Substitutions in a minibinder against a Proteiniclasticum thioesterase-like protein

The target is the fluoroacetyl-CoA-specific thioesterase-like domain-containing protein from Proteiniclasticum.

Target sequence, possibly a single domain: MTEKLIGLEKEFRRSVEEKDTAEMLGSGDLPVYGTPGLIAFMEYGAKECLAPYLSSEETTVGISMEMKHVRASLVGADVLLKVKITEASGKKVKFHLLAFEKEHLLGEAHHERVLVNRQKFMDKLHNS

Starting minibinder sequence: SNNMSKPTREIIYGNLSRAAPKISEEDKKELKKQADKILEEAKTSMEALTKFFEVEGKALKKAAQ

Every structure and binding outcome here is a computed prediction, with no measurement behind it.

1. Q: Is the M46R variant worth synthesizing if the goal is tighter binding? A: Likely yes, as it is predicted to bind better. In binder helix 3, M46 rests against target F100 and E103 and shares a backbone hydrogen bond with E103. Arginine keeps all this and adds a hydrogen bond to the backbone of target K102, which may outweigh repulsion from the target's nearby R13. The variant becomes the parent sequence.

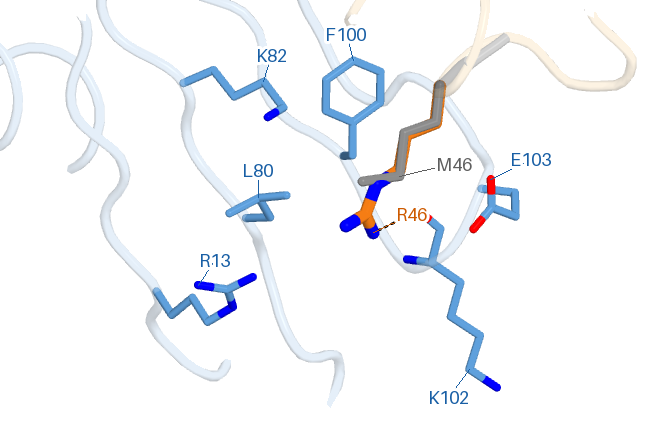
M46R, with the old side chain in gray, the new in orange, and target residues including R13, F100, K102 and E103 in blue. Throughout, dashed lines are the polar contacts of just the one model drawn; the text goes by what most predictions agree on, which may be fewer bonds.

2. Q: How does K61L affect recognition of the target? A: Predicted recognition suffers, so the parent sequence stands. In helix 3, K61 only grazes target I6, and leucine only grazes target E3 and I6. These contacts explain little, although elsewhere binder E56 stops packing against target K84.

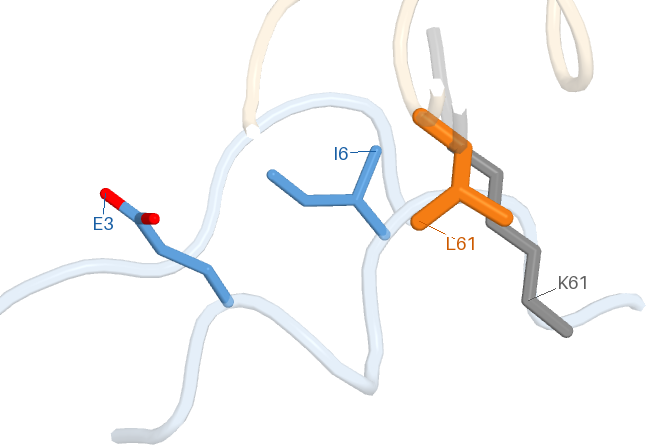
K61L beside target E3 and I6.

3. Q: Does L60E gain or lose affinity compared with the parent sequence? A: It is predicted to lose a great deal, and is set aside. L60, in helix 3, lies against target T86, whereas the glutamate variant cannot be placed on the target with confidence. A charge may be costly where a nonpolar side chain sits, but without a reliable structure this is conjecture.

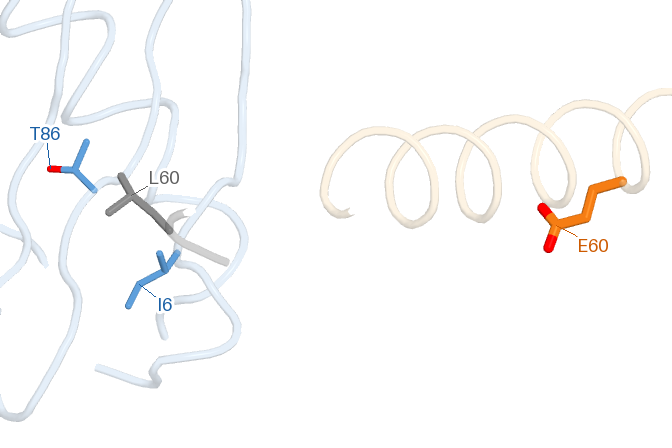
L60E, laid onto the parent sequence's pose, with target I6 and T86.

4. Q: True or false: would P7I with E54L outperform the parent sequence? A: True, the pair is predicted to bind better. In helix 1, P7 just brushes target V70, while isoleucine packs against it, a natural hydrophobic pairing. In helix 3, position 54 only skims target E9 either way, but leucine removes a negative charge near that acid. Either substitution could be responsible, and both join M46R in the parent sequence.

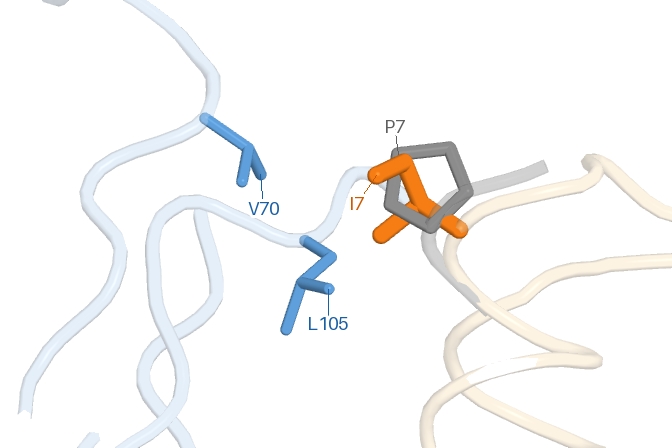
P7I with target V70 and L105.

5. Q: Should N15Y with E47Q be considered a downgrade from the parent sequence? A: Yes, a large predicted downgrade, and neither is kept. N15, in helix 1, packs against target H96 and hydrogen-bonds to target E108 and H110. The bulkier tyrosine loses those bonds and hardly meets the histidines. Position 47, in helix 3, stays at the fringe of target E103, while binder K22 loses its packing with target E87. The broken polar network seems the likelier cause, though the substitutions arrive together.

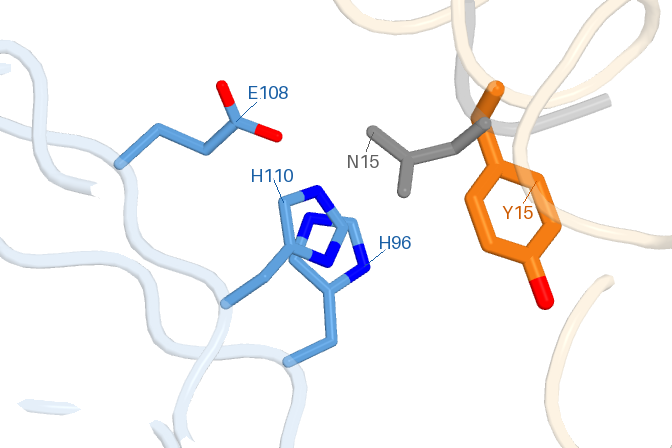
N15Y with target H96, E108 and H110.

6. Q: For binding, is R18E an upgrade or a downgrade? A: A predicted downgrade, so R18 stays. This helix 1 arginine forms a salt bridge with target E66, and both packs against and hydrogen-bonds to target H110. Glutamate holds no lasting contact, probably because it is shorter and shares the charge of E66. Binder K22 and E56 also lose contacts.

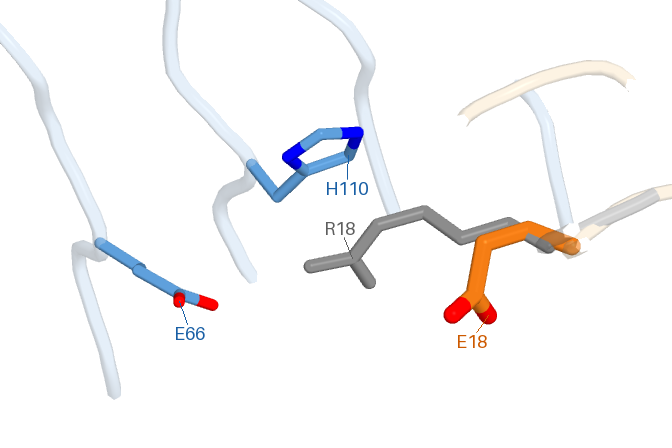
R18E with target E66 and H110.

7. Q: Is L54I worth making for tighter binding? A: Probably not; predicted binding looks unchanged, and L54 stays. Both side chains barely reach target E9 from helix 3, so their branching seems to matter little. Binder K61 loses a hydrogen bond to the backbone of target K4 at no evident cost.

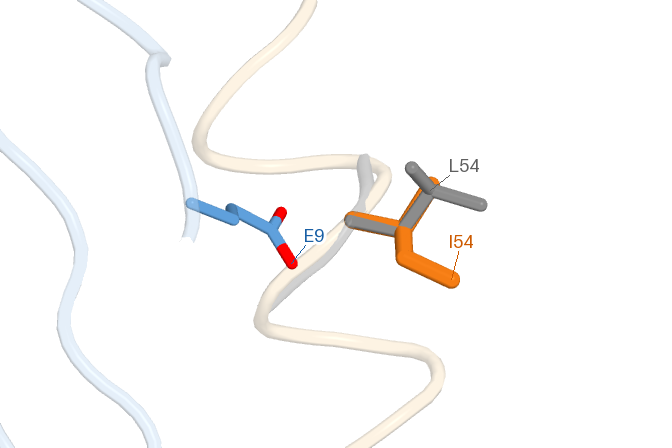
L54I beside target E9.

8. Q: What does R46Q do to recognition of the target? A: Recognition is predicted to suffer, so R46 is retained. Glutamine preserves the packing against target F100 and E103 and the backbone bond to E103, but lacks the bond to the backbone of target K102. Binder T44 also loses its hydrogen bond to target E103. Methionine lacks the K102 bond too, which suggests that this bond contributes to arginine's advantage.

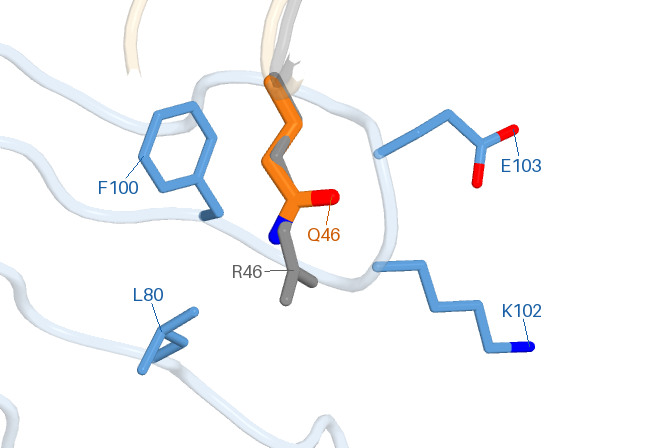
R46Q with target L80, F100, K102 and E103.

9. Q: Does N15L with T50A gain or lose affinity? A: It loses heavily in the prediction, and is dropped. Leucine still meets target H96, but its side chain cannot hydrogen-bond to target E108 or H110. In helix 3, T50 leans on target K82, which the smaller alanine scarcely reaches. Binder E56 also loses its packing with target K84 and its bond to H96. The blame cannot be divided between the substitutions.

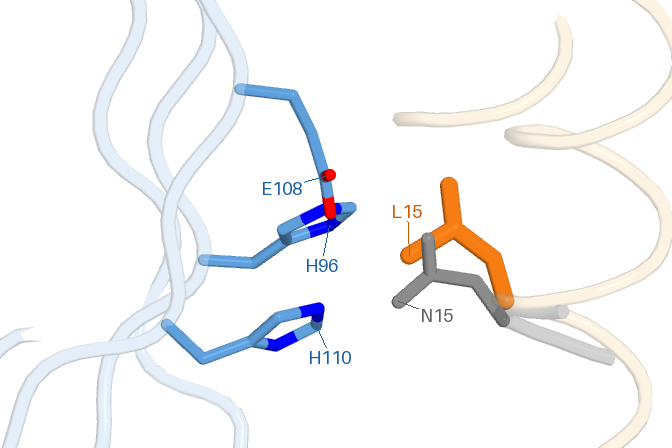
N15L with target H96, E108 and H110.

10. Q: True or false: would E56N outperform the parent sequence? A: False, it is expected to underperform, so E56 stays. From helix 3, glutamate packs against target K84, forms a salt bridge with it and hydrogen-bonds to target H96. Asparagine, shorter and neutral, keeps only a glancing contact with K84, suggesting that charge and reach matter here.

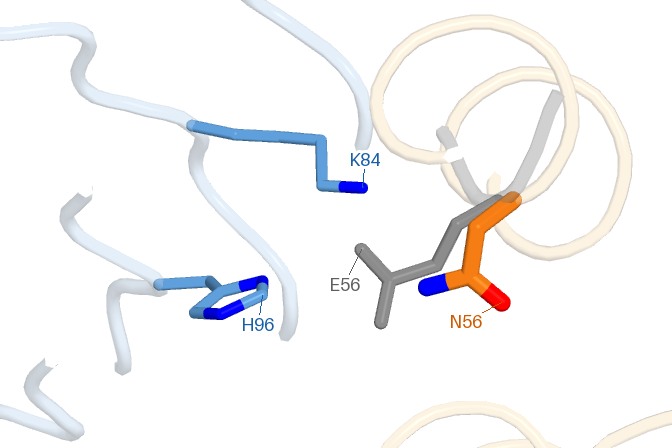
E56N with target K84 and H96.

11. Q: Should we count I11T with E47Q as a downgrade? A: No, it is predicted to be essentially a lateral move, and the parent sequence stands. In helix 1, threonine packs against target E108 as isoleucine does, and position 47 still only brushes target E103. Unless the effects cancel, both substitutions are tolerated, which points further toward N15Y as the trouble in step 5.

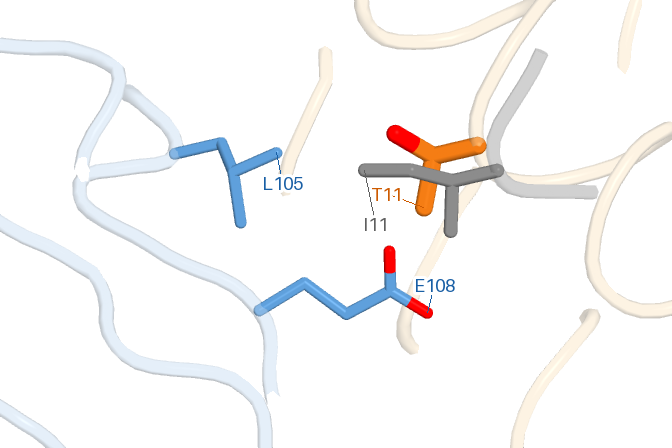
I11T with target L105 and E108.

12. Q: Is N15R with L54E an upgrade or a downgrade for binding? A: A steep predicted downgrade, and neither is adopted. Arginine packs against and hydrogen-bonds to target H96 and H110, but lacks asparagine's bond to target E108. L54E returns an acid to the vicinity of target E9. Binder R46 and E56 lose contacts too, so the longer arginine may shift the fit, though either substitution could contribute.

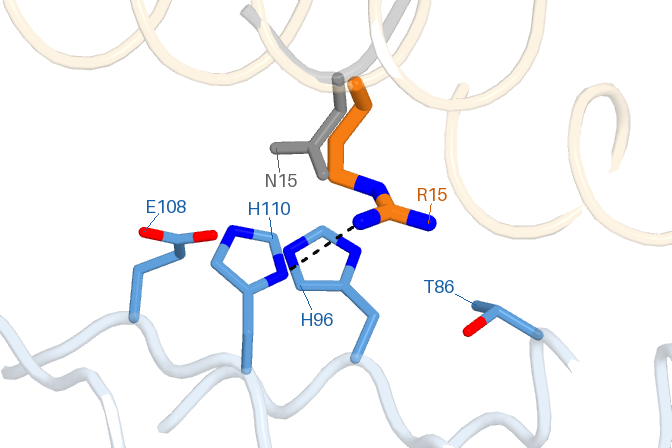
N15R with target T86, H96, E108 and H110.

13. Q: Is R46A with F53V worth synthesizing for tighter binding? A: No, it is predicted to bind far worse, and is discarded. F53, in helix 3, spreads over target strand residues E9, K82, V83, K84, H96 and L98. Valine retains only the packing and backbone hydrogen bond with K84. Alanine at 46 still touches target F100 and E103 but loses arginine's hydrogen bonds. Both truncations plausibly hurt.

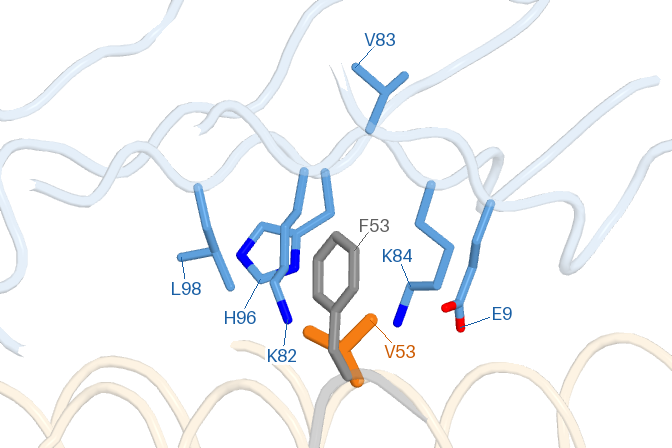
F53V with target E9, K82, V83, K84, H96 and L98.

14. Q: How does E56L affect recognition? A: Predicted recognition suffers badly, and E56 remains. Leucine can neither pair with the charge of target K84 nor hydrogen-bond to target H96, and it finds no stable contact. A new salt bridge from binder R46 to target E103 and a hydrogen bond from binder T50 to target K82 evidently do not compensate.

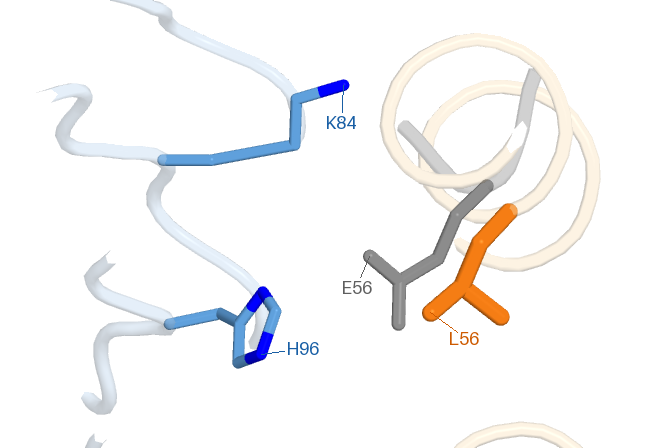
E56L with target K84 and H96.

15. Q: Does S45T with F53Y gain or lose affinity? A: Computed affinity falls sharply, so neither is kept. Position 45, in helix 3, has only marginal contacts either way. Tyrosine keeps phenylalanine's contacts and adds hydrogen bonds to the backbones of target K82, K84 and H96, so the local contacts do not explain the fall. Elsewhere, binder R46 loses its backbone bond to target E103, and binder E56 its packing with K84 and bond to H96. Accommodating the hydroxyl may disturb the fit, but S45T cannot be excluded.

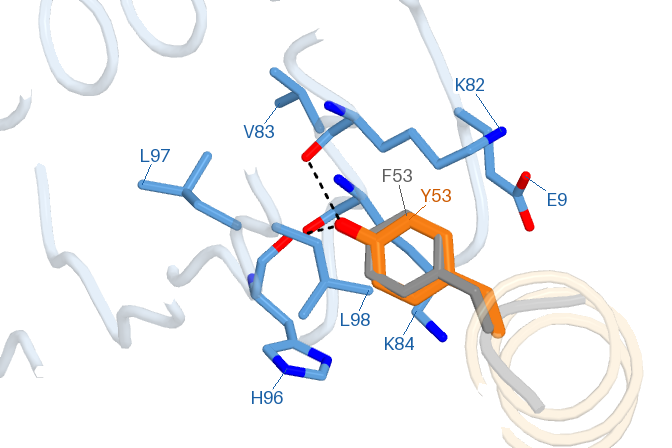
F53Y among target residues including K82, K84, H96 and L98.

16. Q: True or false: would E56K outperform the parent sequence? A: False, it is predicted to underperform by a wide margin, and is not carried forward. Lysine gives up the salt bridge to target K84 and the bond to target H96, and settles on nothing else, plausibly because K84 repels it. Contacts also shift around binder N15, R46, T50 and F53.

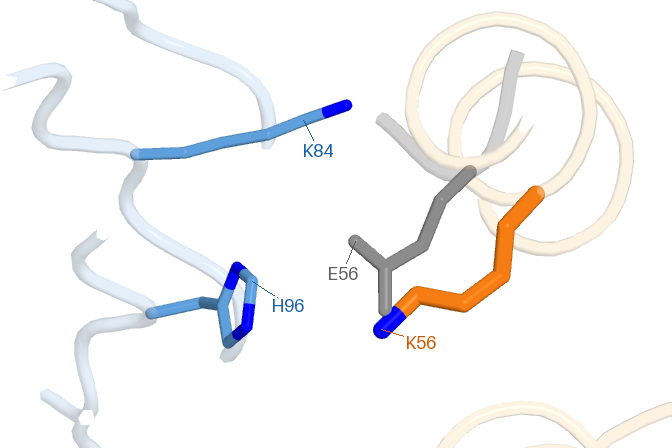
E56K with target K84 and H96.

17. Q: Should F53W be considered a downgrade? A: No, the prediction is essentially a lateral move, and F53 stays. Tryptophan covers the same target patch, reaches target L97 and hydrogen-bonds to target E9. Contacts lost at binder R46, T50 and E56 may offset these gains. The site appears to accept a larger ring without rewarding it.

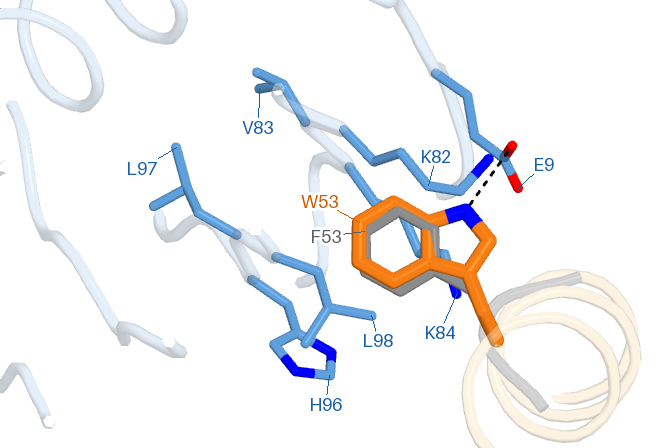
F53W among target residues including E9, K84, H96, L97 and L98.

The best design carries P7I, M46R and E54L. It is predicted to bind far better than the start, and its modelled interface is confident.

Final sequence: SNNMSKITREIIYGNLSRAAPKISEEDKKELKKQADKILEEAKTSREALTKFFLVEGKALKKAAQ

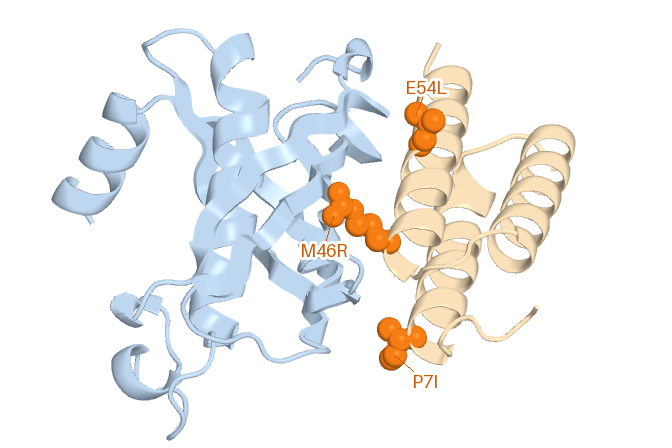
The final complex, with the target pale blue, the binder pale orange and the side chains that differ from the start as orange spheres.

What, then, does this target want from a binder? On helix 3, the predictions favor phenylalanine at 53 to cover the target's strands, with tryptophan tolerated, and glutamate at 56 to engage target K84 and H96. They also favor arginine at 46 reaching the backbone of target K102, leucine at 60 against target T86, and lysine over leucine at 61. On helix 1, they favor a compact, polar asparagine at 15 for target E108 and H110, and arginine at 18 opposite target E66. Hydrophobic residues at binder positions 7 and 54 help as a pair.

The predictions argue against reversing the charge at binder position 18 or 56, removing the acid at 56, or putting one at 60. Replacing N15, or placing valine or tyrosine at 53, also looks risky, although that evidence comes only from paired substitutions.